The target was an RNA polymerase sigma-70 region 2 domain-containing protein from Planctomycetia.

Target sequence: MKITQQNEEFIRLYAKEESRLRRYVSSLMAVSADVDDVMQETAIALMRKFDQYDSAHPFFNWACRFALYEVLQHRKRSKTQQRHFSDEVVEAIAVEYQQNTRQIEENKQALATCMGKLNEQDRRLVELRYFSEETVENLAKRIEEPVARLYRNLARIRYVLASCVRKASSSEGNV

Starting minibinder: MSRKSKLAVFIQQLANEILSSEDSPGSEEAKEFASELKARAQKAMRSGSDSEDAEFDLEDIQISLLLLLAAISR

The two are predicted to dock like this:
């Protein structure tokens, strides 16, 4: 295959998937201005490695691996961003997002609404578990509750949130 | 293998890598999340790919990841 034919094929595939790939990157980043930088580095990496692309597999899935790498590299460069979670957790989220990009965006919006419907006590517990650096073990000691009880309460709350998000996503039209 | 079974297997593999890393001083929170996700992925795998219990377990994993995504974006 001529290099010119490879470049034309890359441009065609990338143009087809760019918007979807950009949504994937945006979901993993807090600042929208940084998304453009990550997308630029991703496009450069994809173009340079396109001869390694196996057309038997979806271009989007292959491209997401490069995009995830660039997101992780951006996180290392951003010394002013304080994040609670390791790169390994971000990778787990990225896998789920890759498989259900549209549904995850809808669910993310629905989650915000459903969080507002929790009673104050349940919302605070979810916030302490997921939006702070405190372990469940340390939280249990601080509020004088057994660890097992906290895990049971969190599981109940996750069930309530999952049900709420499922209903909200269904009413927004399923395609 | 179903998409849901593939998710559970991948989450278990990722959790194992986080928990076995001796050179990565992850936070106690990250190790706790990895342990929790691993246990729930193992439960989902034991329930079978199309059972009602497997759907519940996978939905539980999915909402957990969605919460973590919201935390990352904050």
């Amino acid at each position: 295959m001529k290099i010119t034919q490879q470049n034309e094929e890359f441009i065609r595939l990338y143009a087809k998937e760019e918007s979807r790939l950009r949504r994937y990157v945006s979901s993993l980043m807090a600042v929208s201005a940084d998304v453009d930088d990550v997308m630029q580095e991703t496009a450069i990496a994809l173009m340079r490695k396109f001869d390694q692309y196996d057309s038997a597999h979806p271009f989007f899935n292959w491209a997401c691996r490069f995009a995830l790498y660039e997101v992780l590299q951006h996180r290392k460069r951003s010394k002013t961003q304080q994040r609670h979670f390791s790169d390994e957790v971000v990778e787990a989220i990225a896998v789920e997002y890759q498989q259900n990009t549209r549904q995850i965006e809808e669910n993310k919006q629905a989650l915000a609404t459903c969080m507002g419907k929790l009673n104050e006590q349940d919302r605070r517990l979810v916030e302490l578990r997921y939006f702070s650096e405190e372990t469940v073990e340390n939280l249990a000691k601080r509020i004088e509750e057994p660890v097992a009880r906290l895990y049971r309460n969190l599981a109940r709350i996750r069930y309530v949130l999952a049900s709420c998000v499922r209903k909200a996503s269904s009413s927004e039209g399923n395609v | 293998m179903s998409r849901k079974s593939k998710l559970a297997v991948f989450i278990q593999q990722l959790a194992n890598e986080i928990l076995s890393s001796e050179d990565s001083p992850g936070s106690e929170e990250a190790k706790e999340f990895a342990s929790e996700l691993k246990a729930r992925a193992q439960k989902a795998m034991r329930s079978g790919s199309d059972s009602e219990d497997a759907e519940f377990d996978l939905e539980d994993i999915q909402i957990s990841l969605l919460l973590l995504l919201a935390a990352i974006s904050r």

Every structure and binding effect described here was predicted by computation, not measured.

## Round 1: E29N/L69Q

E29N/L69Q left predicted affinity about the same, so the starting design remained the incumbent. Binder N29 gained hydrogen bonds to target R129 and S132, while Q69 gave up leucine's packing against target I93 and Y97. The pose shifted and binder helix 1 lost contacts, so gains and losses may have cancelled.

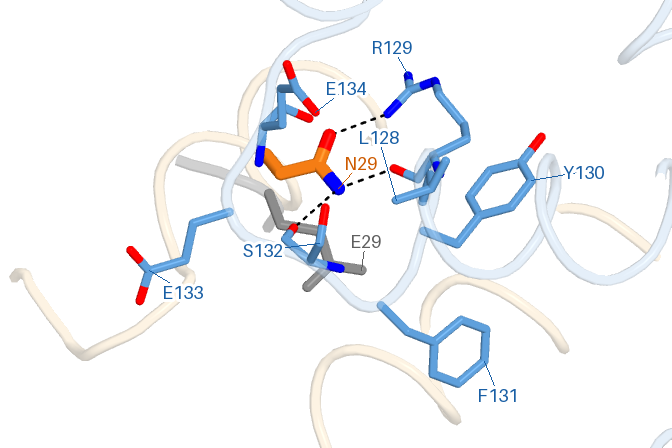
E29N near target R129, S132 and E133, with the old side chain gray, the new orange and the target blue. Throughout, dashed lines are the polar contacts of just the one model drawn; the discussion ignores those that don't recur across predictions.

## Round 2: G26D/E29N

Predicted affinity increased with G26D/E29N, which became the incumbent. In helix 2, D26 hydrogen-bonded to target S86, where glycine had made no lasting contact. N29 exchanged packing against target F85 for hydrogen bonds to H84, R129 and the S132 backbone. Short polar side chains plausibly suited this patch, though neither mutation was tested alone.

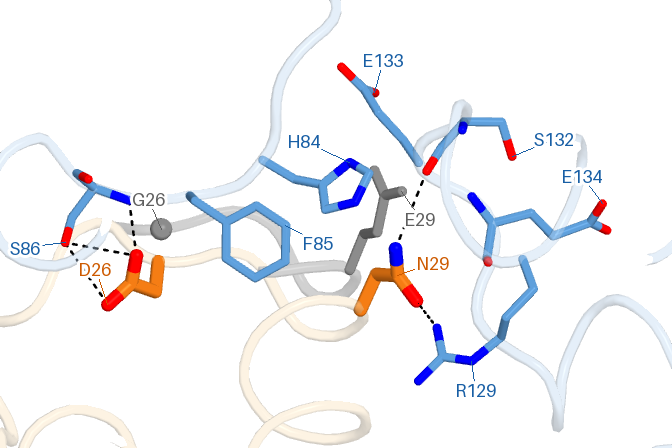
G26D/E29N with target H84, S86, R129 and S132.

## Round 3: L7R/L14I/S73D

The L7R/L14I/S73D variant was expected to be a weaker binder and was dropped. D73 turned a hydrogen bond with target K108 into a salt bridge, but I14 lost leucine's snug fit against target V89 and I93, and R7 found no partner. Looser helix 1 packing may have outweighed the new charge pair.

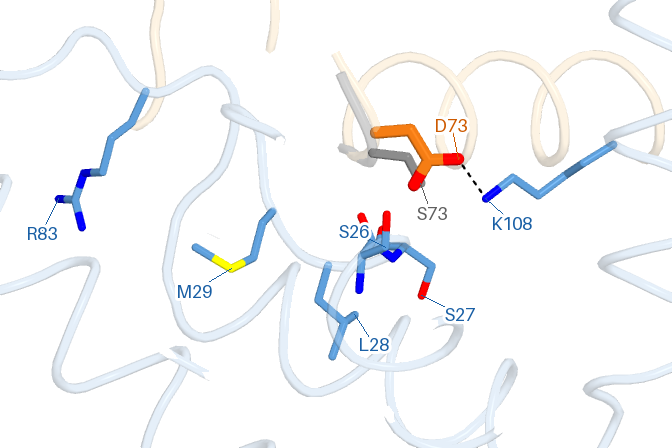
S73D beside target S27 and K108.

## Round 4: E17Y/S73Y

With E17Y/S73Y, predicted affinity hardly moved and the incumbent stayed. Y17 lay against target E88 and V89, where glutamate had only grazed E88. Y73 traded a hydrogen bond to target K108 for contact with target L28, M29, V71 and R75. The added aromatic packing brought no evident net benefit.

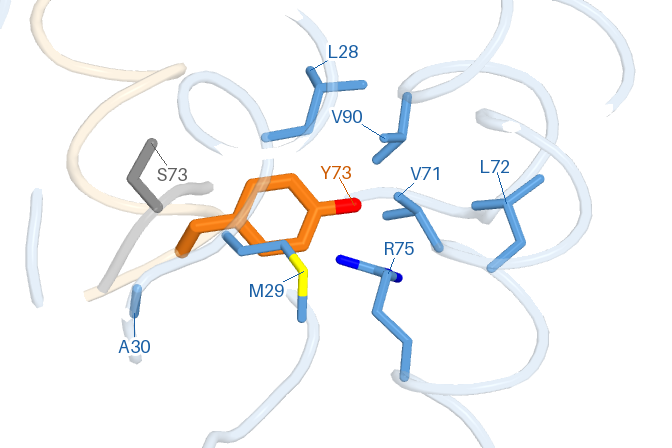
S73Y among target L28, M29, V71 and R75.

## Round 5: S27N/A71E

S27N/A71E decreased predicted affinity and was discarded. Binder S27 had hydrogen-bonded to the target's H84 backbone; N27 did not, and neighbouring D26 let go of target S86. E71 still touched target F131 but lost alanine's backbone hydrogen bond to target R83. Either the broken bonds or a charge beside an aromatic ring could have been responsible.

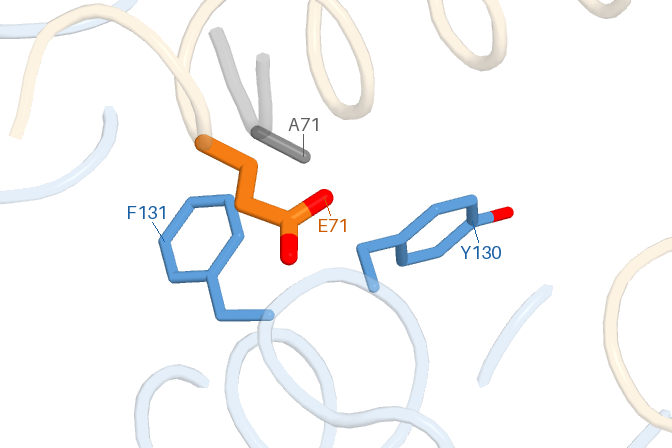
A71E next to target Y130 and F131.

## Round 6: F10R/Q13G

F10R/Q13G was expected to be a much stronger binder and became the incumbent. Binder F10 had rested on target A92 and E96. In the shifted pose, R10 only brushed target Q103 and N107, and G13 brushed N100 and I104, while binder L14 settled against target I104. Such faint contacts at the mutated positions did not explain the gain, which may have come from repositioning helix 1.

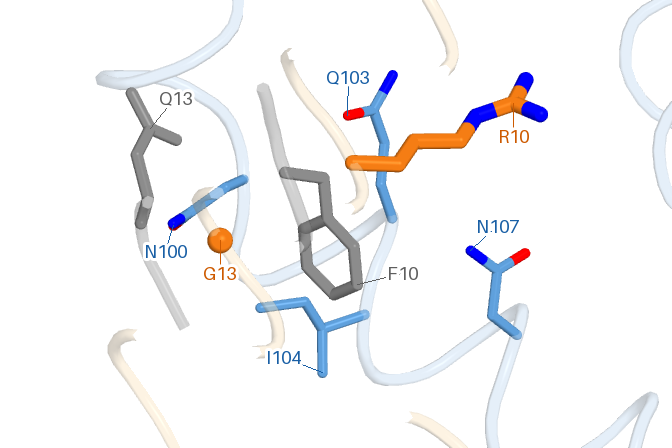
F10R/Q13G near target N100, Q103, I104 and N107.

## Round 7: L19K/S27V

Predicted affinity was essentially unchanged by L19K/S27V, which was not kept. Neither position had a steady target partner before or after. Binder S27 no longer bonded to target H84 in this incumbent, which may explain why replacing it was now tolerated.

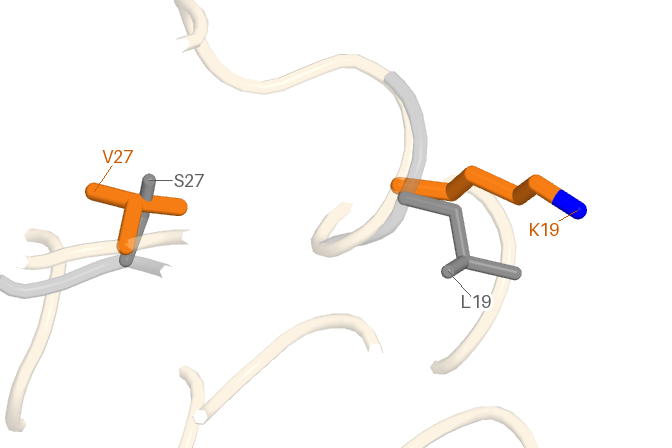
L19K/S27V, with no target residue near enough to draw.

## Round 8: S64T/A70T/A71G

S64T/A70T/A71G was expected to bind about as well as the incumbent, which stayed. T64, like serine, only skimmed target Y130 and R158. Contact with target F131 tightened at binder position 70 and loosened at 71, possibly an even trade within helix 3.

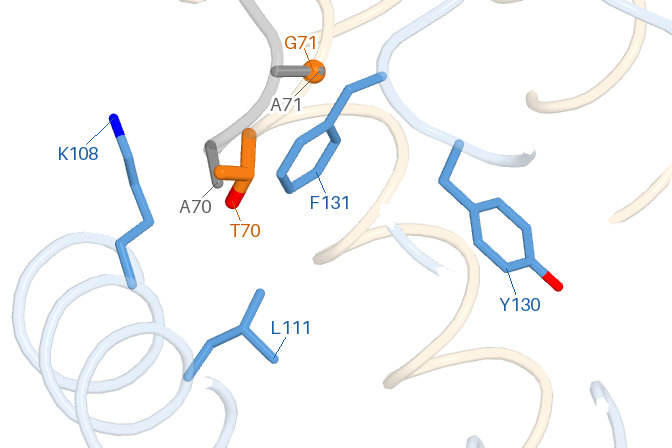
A70T/A71G near target L111, Y130 and F131.

## Round 9: P25N/M45H/R46V

Predicted affinity decreased with P25N/M45H/R46V, and it was set aside. N25 lost proline's light touch on target E133, while binder positions 45 and 46 engaged nothing in either design. Direct contacts explained little, but the pose moved and binder L14 left target I104, suggesting an indirect effect through helix 2.

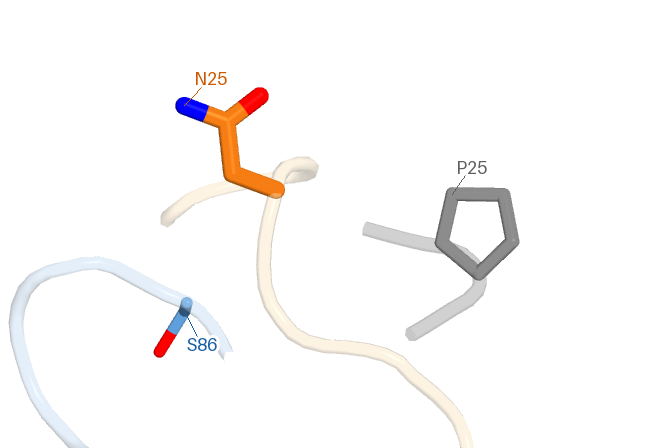
P25N with target S86.

## Round 10: M45S/L67F

M45S/L67F was expected to be a far weaker binder and was rejected. Binder L67 had occupied a hydrophobic pocket formed by target L111, V126, Y130 and L161. Phenylalanine also reached M115 and F131, but the pose shifted, suggesting that the ring was too bulky. M45S lay off the interface, though it could have affected the fold.

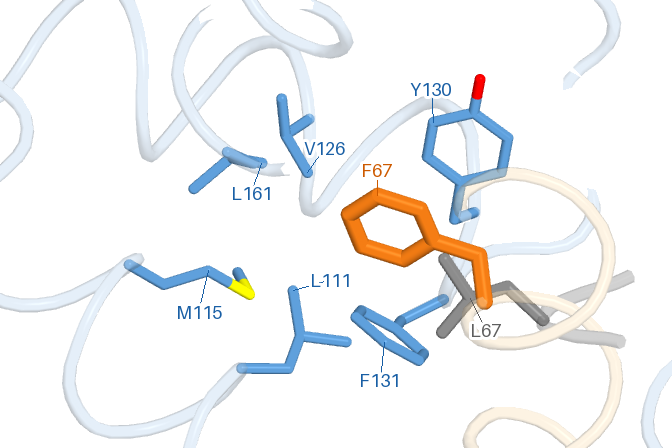
L67F among target L111, M115, V126, Y130, F131 and L161.

## Round 11: R46N/E59K

After R46N/E59K, predicted affinity decreased and the incumbent held. Binder E59 had contacted target A162 and formed a salt bridge with R166; K59 lost both and set a positive charge beside that arginine. The pose also moved. Binder position 46 touched neither before nor after, making charge reversal the likelier cause.

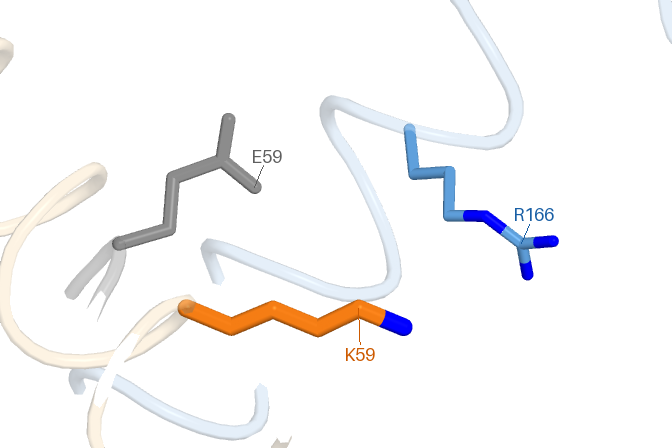
E59K beside target R166.

## Round 12: G13N/L67N

G13N/L67N sharply decreased predicted affinity and was abandoned. The variant could not be placed reliably on the target, so its contacts were unknown. Polar asparagine was probably a poor match for the hydrophobic pocket that binder L67 had filled, though a side chain at position 13 might also have crowded target N100 and I104.

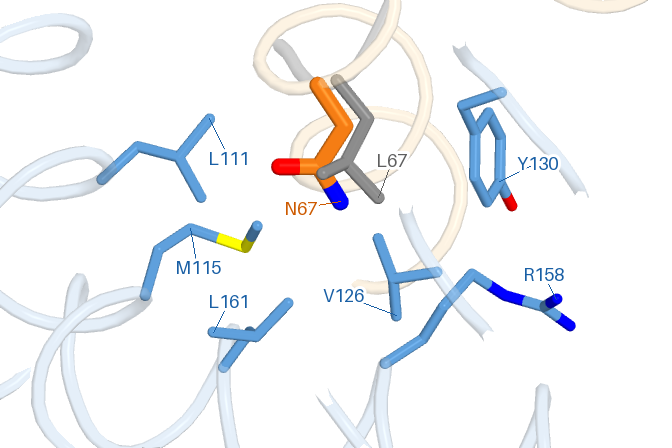
L67N overlaid on the incumbent's pose, with target L111, V126, Y130 and L161.

## Round 13: E17M/F56H

E17M/F56H made little difference to predicted affinity and was not retained. M17 leaned on target I104, which glutamate had only grazed. H56 preserved phenylalanine's contact with target Y159, suggesting that either ring could serve there.

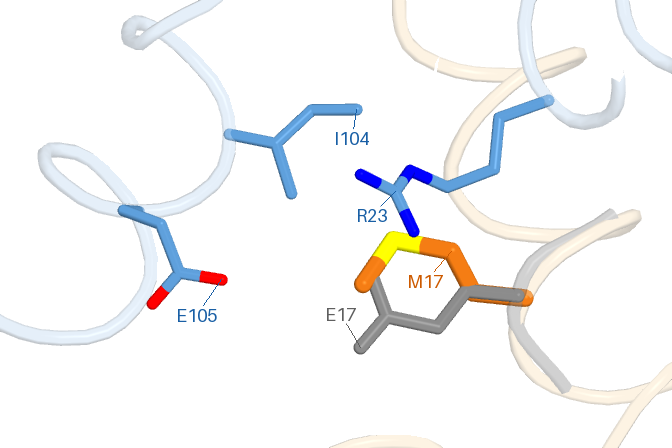
E17M near target I104 and E105.

## Round 14: R3W/D60W

A large decrease in predicted affinity followed R3W/D60W, so the incumbent stayed. W3 removed a positive charge near target R166 but made no stable contact. W60 still touched target R158 but could not form aspartate's salt bridge, and the pose shifted. Losing that bridge was a plausible cause, as was tryptophan's bulk.

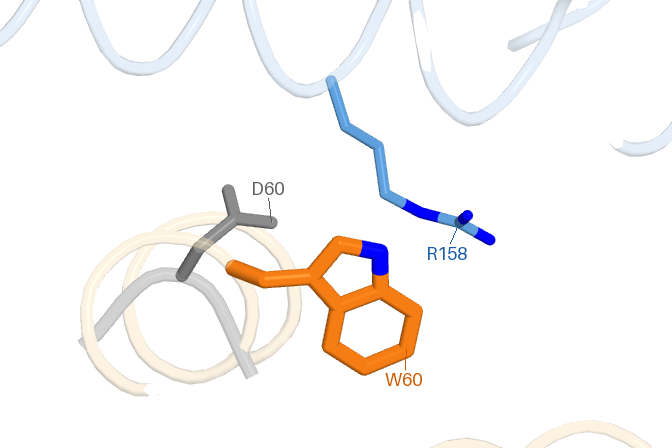
D60W against target R158.

## Round 15: E17R/S64E/S73E

E17R/S64E/S73E was expected to be a stronger binder and took over as incumbent. Each position went from a glancing contact to a salt bridge: R17 with target E105, E64 with target R158, and E73 with target K108. R17 also rested on target I104, and E64 hydrogen-bonded to target Y130. Together these apparently outweighed the like charges of R17 near K108 and E73 near E105, but no single mutation could be credited.

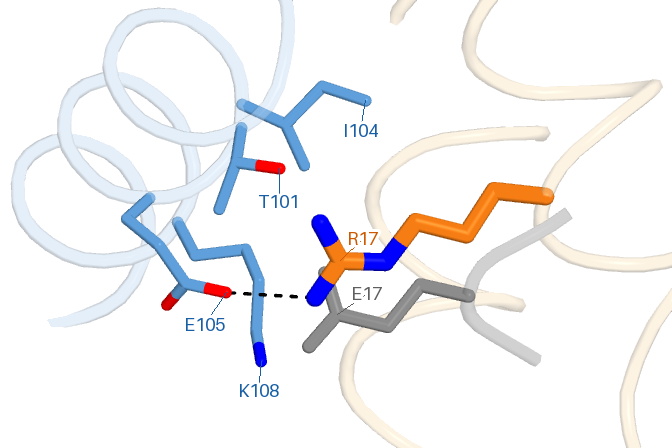
E17R with target I104, E105 and K108.

## Round 16: E32R/L67I

Predicted affinity stayed about level with E32R/L67I, which was not adopted. Binder position 32 had no persistent target contact with either charge. I67 kept target L111 and Y130 but lost V126, R158 and L161, suggesting that a leucine-sized aliphatic side chain was enough for the pocket.

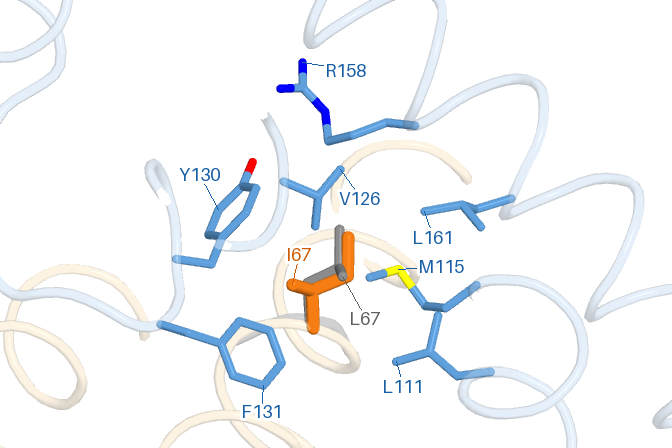
L67I among target L111, V126, Y130 and L161.

## The final design and what the predictions favored

The best design carried F10R/Q13G/E17R/G26D/E29N/S64E/S73E, from rounds 2, 6 and 15, and was expected to be a far stronger binder than the start.

Final sequence: MSRKSKLAVRIQGLANRILSSEDSPDSENAKEFASELKARAQKAMRSGSDSEDAEFDLEDIQIELLLLLAAIER

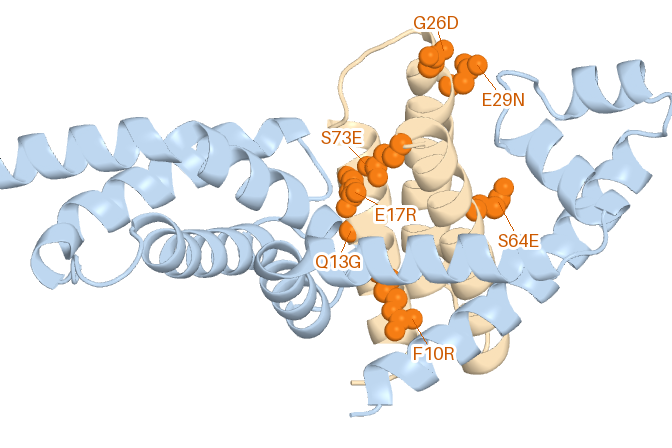
The final complex, with the target pale blue, the binder pale orange and the mutated side chains as orange spheres.

The predictions favored an interface carried by binder helix 3. Its hydrophobic core placed I63 against target L161, A162 and V165, L66 against target L111, and leucine or isoleucine at 67 against target L111 and Y130. A ring at binder position 56 met target Y159, and small residues at 70 and 71 met target F131. Around this core, acidic side chains were favored opposite the target's basic ones: E59 for R166, D60 and E64 for R158, and E73 for K108.

In helix 1, the favored pose came with R10 and G13 together, and set binder L14 and R17 against target I104. Binder D26/N29 helped as a pair early on, but their hydrogen bonds did not survive into the final pose. Judging from mutations made in combination, the predictions argued against an aromatic or polar residue at binder position 67, against replacing the acids at 59 and 60, and against assuming that positions away from the interface were free to change.